Designing a nanobody against a Maricaulis GNAT family acetyltransferase

The nanobody covers a largely polar surface on its target, a GNAT family acetyltransferase from Maricaulis. The patch comprises the end of a helix, the loop after it, part of a nearby strand and the acidic tail of the chain. Every structure and every effect on binding described here is predicted by computation, not measured.

Target sequence: MQTTSNHPAGIVLRRGERSDIAALTRVFYRAVREGAGPEYSTEQRAAWAPAPPEVEAWDKRLTPQAVFVAELDGAVIGFMSVKSDGYIDLAFVDPEHIGHGVAQLLYDRLEAHARETGMERLYSDASARARILFERQGWTVEAAQKPMIRGVELHNYRMSKALADED

Starting nanobody: DVQLVESGGGVVQPGGSLRLSCVASGYSSSDLGTGWYRQAPGKEREKVAHIVTDGDLVYADSAKGRFTISRDESKNTVYLQMNSLRPEDTAAYYCRAYSNVLKRAYWGQGTLVTVSS

Here is the predicted structure of the unmutated complex.
């Protein structure tokens, strides 16, 4: 019997806690600087994440959100966050663990939570990488966007998915 | 198949308390994400509180500090304890349960709460 057909062995999903914030900033930093290469230039990645974010700032940002964390061997290897109105704010996987289903596991847990708490839709300003995941989950692109970050033009996509179909 | 029956509504003075119950049948309440919604006359239905299958509690701003959601698995029941009630809490209160297995929401028929002096 396979213990989990959708889990690489040893991955644990859990809710994120305030003690995770430092680890989340490091996963974000690595994912952007080392993992966003095909879609974003080195200059764009440096503008997006010049350093790991300040822990205090991210504590404020994430405290009101539902945070989902993937662990392997006691280390945080990925996370996603969602606001109570359905906005997915952050979705990142450590680059050493890309391609092993971590993003899918996190997304499935997040969507289940959203449906259980009656969110009527999910939406996000998705990176080019996140767009690929979200389209596979039935999301649609509403607009292509070109935000300026630290003087550098990046690209992302406003995307959404309707969840309410129980009526 | 899944049926939800609410009870515990009534008339209470401002500052009072009520405990609403939502009894599920046809499915275990521990496998349902369950929440309370309310609708005042002339207003849209709004979320009040949820208890998800992993045990997390989610409250609307209007409920925080005054209302507590909980589950008693042995009775297949989810409760909403409402304290410090105000006239603006007057509404029909509905239980909603969601199954991620069935991909479906279920609603109760509602219970009336009236807060007036």

Residues are numbered sequentially along each chain, not by an antibody scheme. At the start, binder V52 and T53 in CDR2 and Y98 and N100 in CDR3 gather around target E116, while binder H50 and framework K47 meet target T117. Binder D54 and D56 form salt bridges with target R109 and R15, respectively. Each trial is made on, and compared with, the best design so far, called the working design.

1. G33S, in CDR1, is predicted to be very harmful. The glycine only grazes target E116, whereas serine presses against it. Binder T53 loses both hydrogen bonds to that glutamate, and binder K47 loses its contact with target G118. Even a small side chain here seems to crowd E116 away from better partners. The starting nanobody remains the working design.

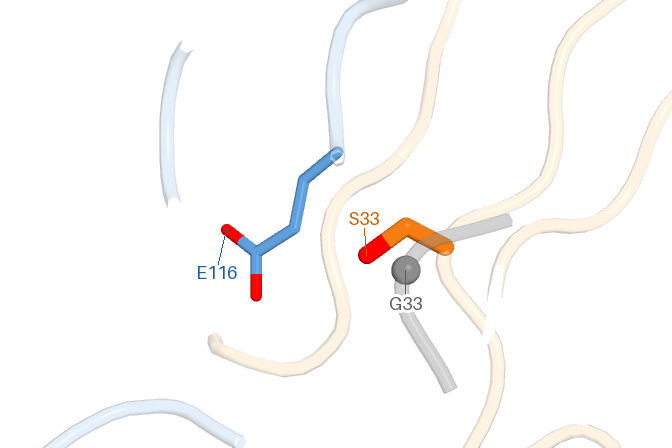
G33S beside target E116, with the old side chain in gray, the new one in orange and the target in blue. Throughout, dashed lines are the polar contacts of just the one model drawn; only those that persist from model to model count as bonds in the text.

2. V52T, in CDR2, is predicted to be helpful. Both side chains rest against target E116, so the contacts do not explain the gain. Threonine keeps valine's branched shape but replaces a methyl group with a hydroxyl, which may make it a better neighbor for a charged residue. V52T enters the working design.

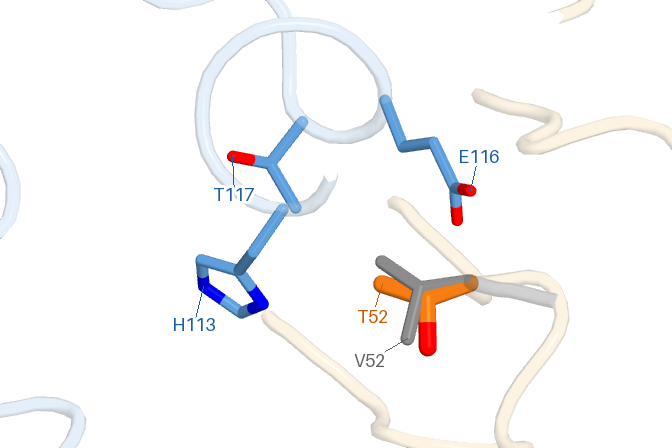
V52T with target H113, E116 and T117.

3. Y98Q/K103R/A105K, all in CDR3, is predicted to be harmless, leaving the design about level. Glutamine keeps the tyrosine's contacts with target R115 and E116 and adds a hydrogen bond to D165. Binder K103 and A105 lie against target E166 and D165; their replacements form salt bridges with D165 and D167, respectively, and both make backbone hydrogen bonds with E166. Some packing is gained elsewhere too. However, binder R103 sits near the positive target R115, binder R96 loses a salt bridge to D165, and binder R104 leaves E166. Gains and losses may cancel, and the edits are not kept.

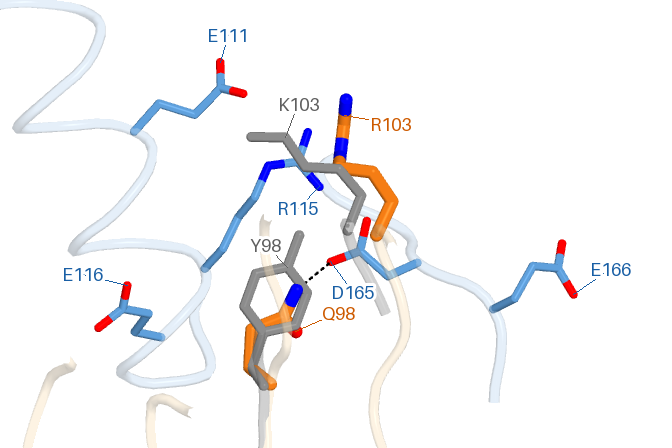
Y98Q/K103R with target E111, R115, E116, D165 and E166.

4. At the same positions, Y98K/K103V/A105G is predicted to be very harmful. The original residues touch target R115, E116, E166 and D165, but the variant cannot be placed reliably on the target, so its contacts are unknown. Lysine might repel R115, and glycine might loosen the loop, though no single edit can be blamed. The working design is unchanged.

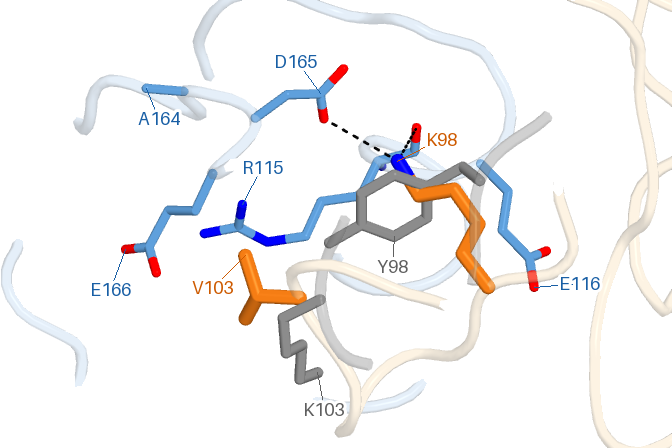
Y98K/K103V with target R115, E116, A164, D165 and E166.

5. D54P/Y98F/R104Q, spanning CDR2 and CDR3, is predicted to be helpful. Proline gives up the aspartate's salt bridge and only brushes target R109 and E116, but binder D56 now pairs with R109 as well as R15. Phenylalanine lies against target R115 and E116 as tyrosine does, so that packing needs no hydroxyl. Position 104 shifts its contact from target E166 to D167. The new D56 bridge may offset the lost one, but the credit belongs to the set. All three edits join V52T in the working design.

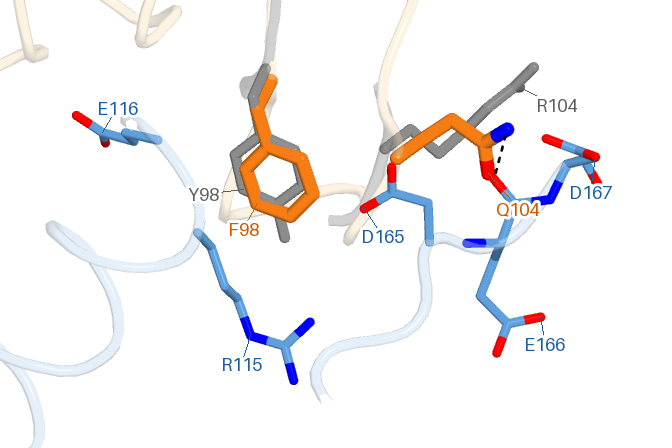
Y98F/R104Q with target R115, E116, D165, E166 and D167.

6. The CDR3 edit R96F is predicted to be harmful. Arginine donates a hydrogen bond to the backbone of target R115; phenylalanine cannot, and leans on target G118 instead. Carbonyls at the end of a helix often lack partners within it, which may be why a donor suits this spot better than a nonpolar ring. R96 stays.

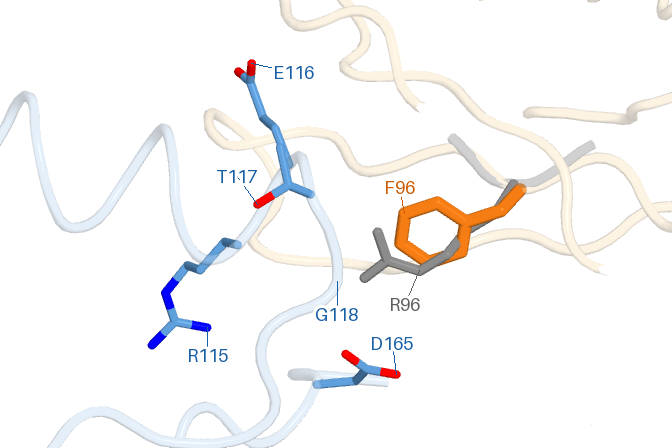
R96F with target R115, E116, T117, G118 and D165.

7. H50F, in CDR2, is predicted to be harmless, with no clear change either way. Each ring sits against target T117, suggesting that this contact depends more on a flat surface than on histidine's nitrogens. The working design keeps H50.

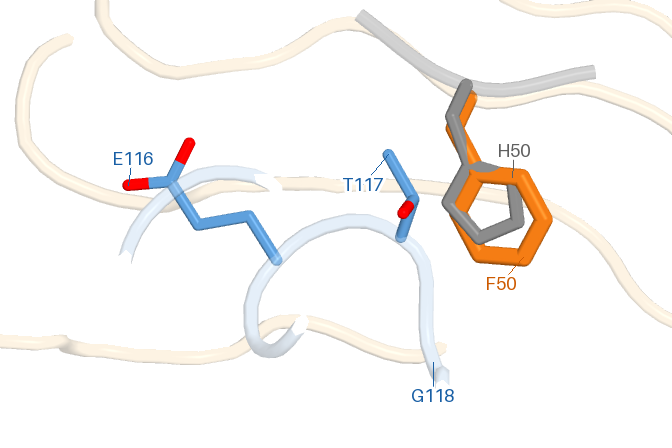
H50F with target E116, T117 and G118.

8. With one edit in each CDR, T34M/D56E/F98Y is predicted to be harmful. Neither residue at position 34 makes lasting contact with the target. Binder E56 keeps the salt bridges to target R15 and R109 and adds a hydrogen bond to H113, while tyrosine preserves the packing on R115 and E116. Binder R96 gains a hydrogen bond to the backbone of target E116, but binder T53 stops packing against that residue. These contacts offer no clear cause, and they show that extra hydrogen bonds need not improve a design. None of the edits is kept.

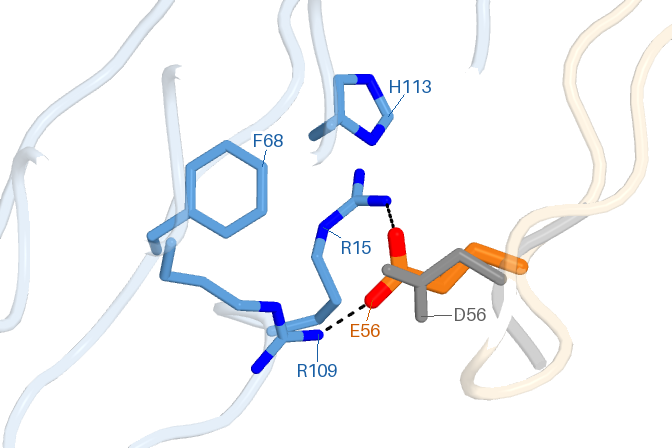
D56E with target R15, F68, R109 and H113.

9. H50P/N100R/Q104N is predicted to be very harmful. In the working design, H50 touches target T117, Q104 touches D167, and N100 hydrogen bonds to both E116 and the backbone of A112. The variant yields no trustworthy arrangement for comparison. Proline could distort the strand at the start of CDR2, and arginine may be too long to reproduce asparagine's bonds, but the trial separates neither effect. The set is dropped.

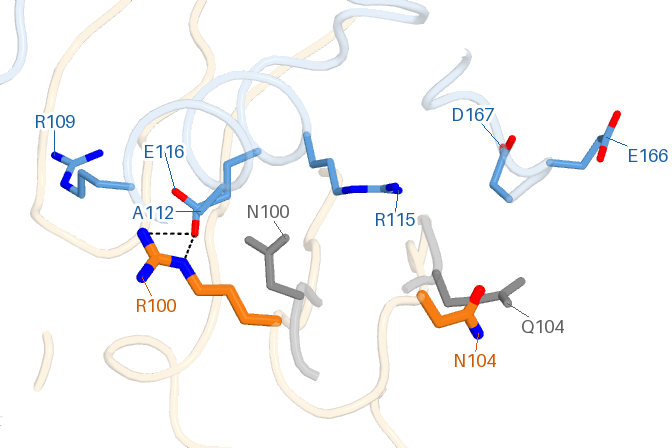
N100R/Q104N with target R109, A112, R115, E116, E166 and D167.

10. T52A is predicted to be very harmful. Threonine sits against target E116, while the shorter alanine scarcely reaches H113, E116 or T117. Taken with trial 2, this suggests that position 52 needs enough bulk to meet the helix, with polarity a further advantage at that size. T52 is retained.

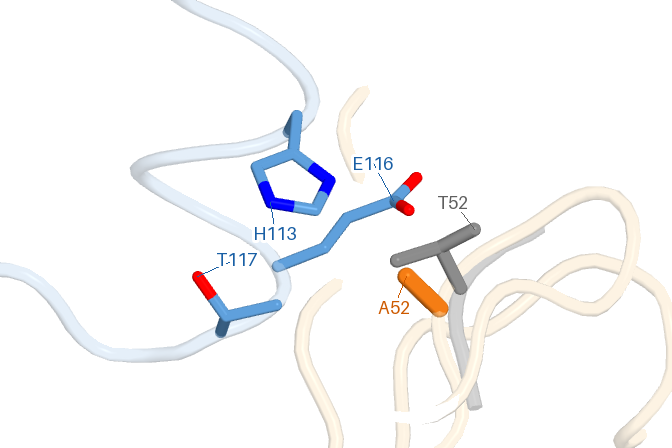
T52A with target H113, E116 and T117.

11. Back in CDR1, G33V is predicted to be very harmful. Glycine allows a glancing approach to target E116, but with valine the nanobody has no dependable placement. A branched side chain plausibly causes the kind of crowding inferred for serine. The working design keeps glycine.

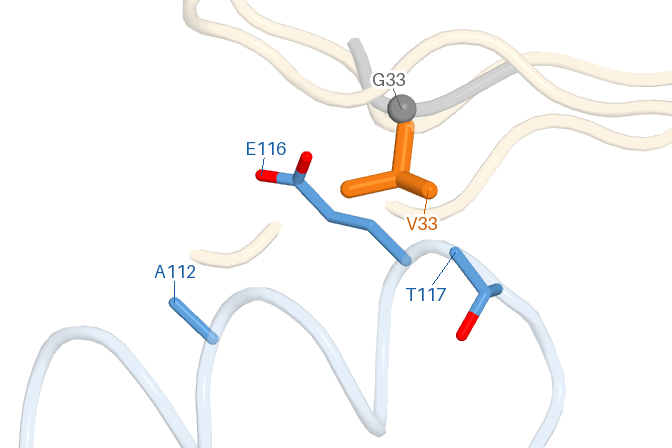
G33V, laid onto the working design's pose, with target A112, E116 and T117.

12. F98I is predicted to be harmful. Isoleucine still contacts target R115 and E116, but binder R96 loses its hydrogen bond to the R115 backbone. Branching next to the main chain may disturb the local fit in a way that phenylalanine, tyrosine and the glutamine of trial 3 avoid. F98 stays.

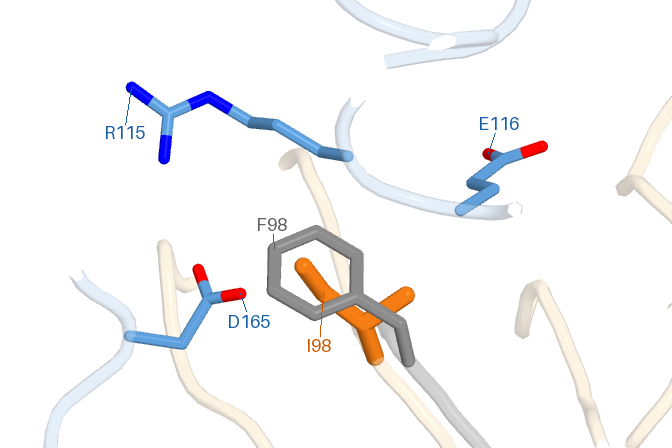
F98I with target R115, E116 and D165.

13. The combination T52I/K103P/Q104N is predicted to be very harmful. Beforehand, T52 meets target E116, Q104 meets D167, and K103, though near the like charge of R115, makes a backbone hydrogen bond with E166. Afterward, the modelled complex is too uncertain to read. Isoleucine may overfill position 52, and proline restricts the backbone and removes its amide hydrogen, but any of the three edits could contribute. None is carried forward.

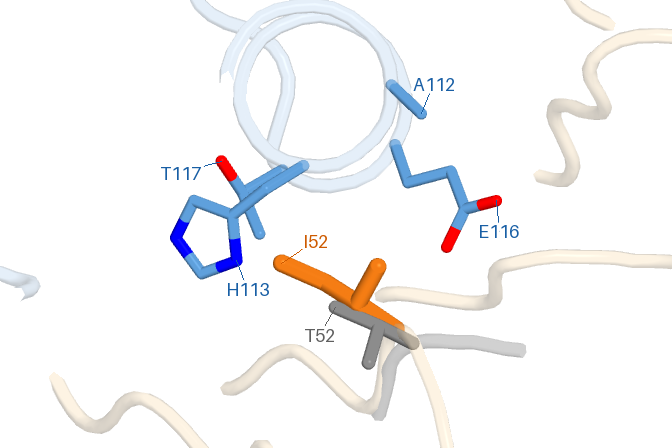
T52I, laid onto the working design's pose, with target A112, H113, E116 and T117.

14. G33Y is predicted to be very harmful. A large ring replaces the glycine that just skims target E116, and no convincing bound arrangement emerges. Small polar, branched and aromatic replacements all fare badly here, which points to a lack of room or a backbone shape that needs glycine. G33 remains.

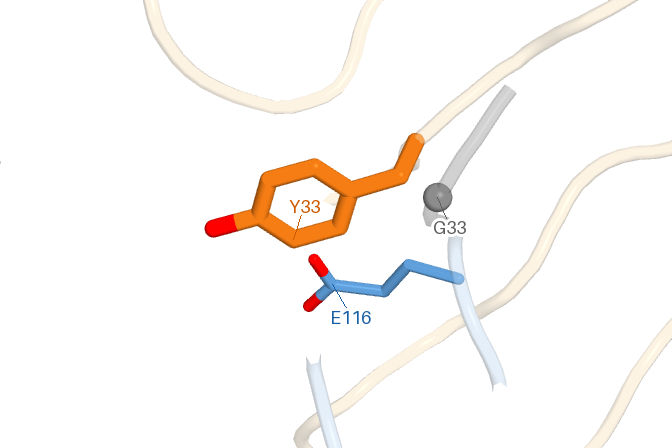
G33Y with target E116.

15. In CDR2, P54R is predicted to be harmful. Proline makes only slight contact with target R109 and E116. Arginine reaches R109 and lies against it, bringing two positive charges together, and the repulsion probably outweighs the added packing. Neither aspartate nor proline carries that cost. P54 is kept.

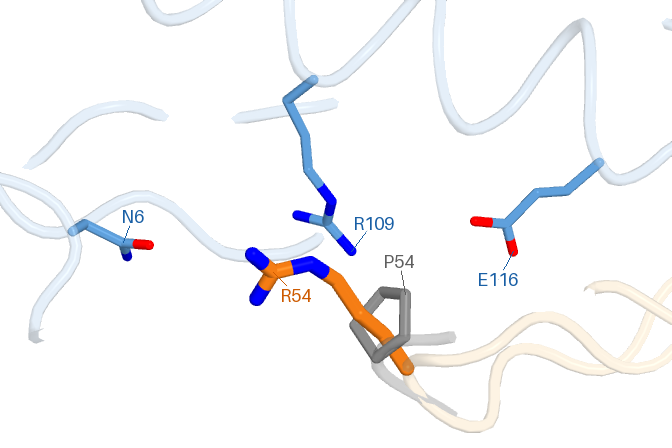
P54R with target N6, R109 and E116.

The best design overall is the one from trial 5, carrying V52T/D54P/Y98F/R104Q. It is predicted to bind better than the starting nanobody, and its interface is modelled with confidence.

Final nanobody: DVQLVESGGGVVQPGGSLRLSCVASGYSSSDLGTGWYRQAPGKEREKVAHITTPGDLVYADSAKGRFTISRDESKNTVYLQMNSLRPEDTAAYYCRAFSNVLKQAYWGQGTLVTVSS

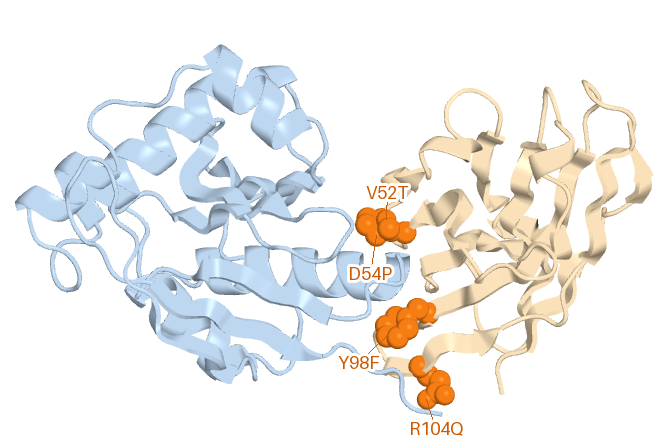
The whole final complex, with the target in pale blue, the binder in pale orange and the side chains that differ from the start as orange spheres.

The predictions favor a binder that fits closely around target E116 without crowding it. On the binder, that means glycine at 33, threonine at 52, and T53 and N100 supplying hydrogen bonds, although neither of those two is tested alone. Position 98 should lie across target R115 and E116, where phenylalanine does better than isoleucine. Position 96 favors arginine, a donor to the target backbone, over a nonpolar ring, while either histidine or phenylalanine at 50 can cover target T117.

At the edges, the favored design pairs binder D56 with target R15 and R109 and meets the acidic tail through Q104 and the backbone of K103. The predictions argue against adding a side chain at 33, shrinking 52 to alanine or placing a positive charge at 54. Prolines at 50 and 103 also merit caution, though they appear only in combined edits. An added contact is best judged alongside what it costs the existing bonds to the target helix.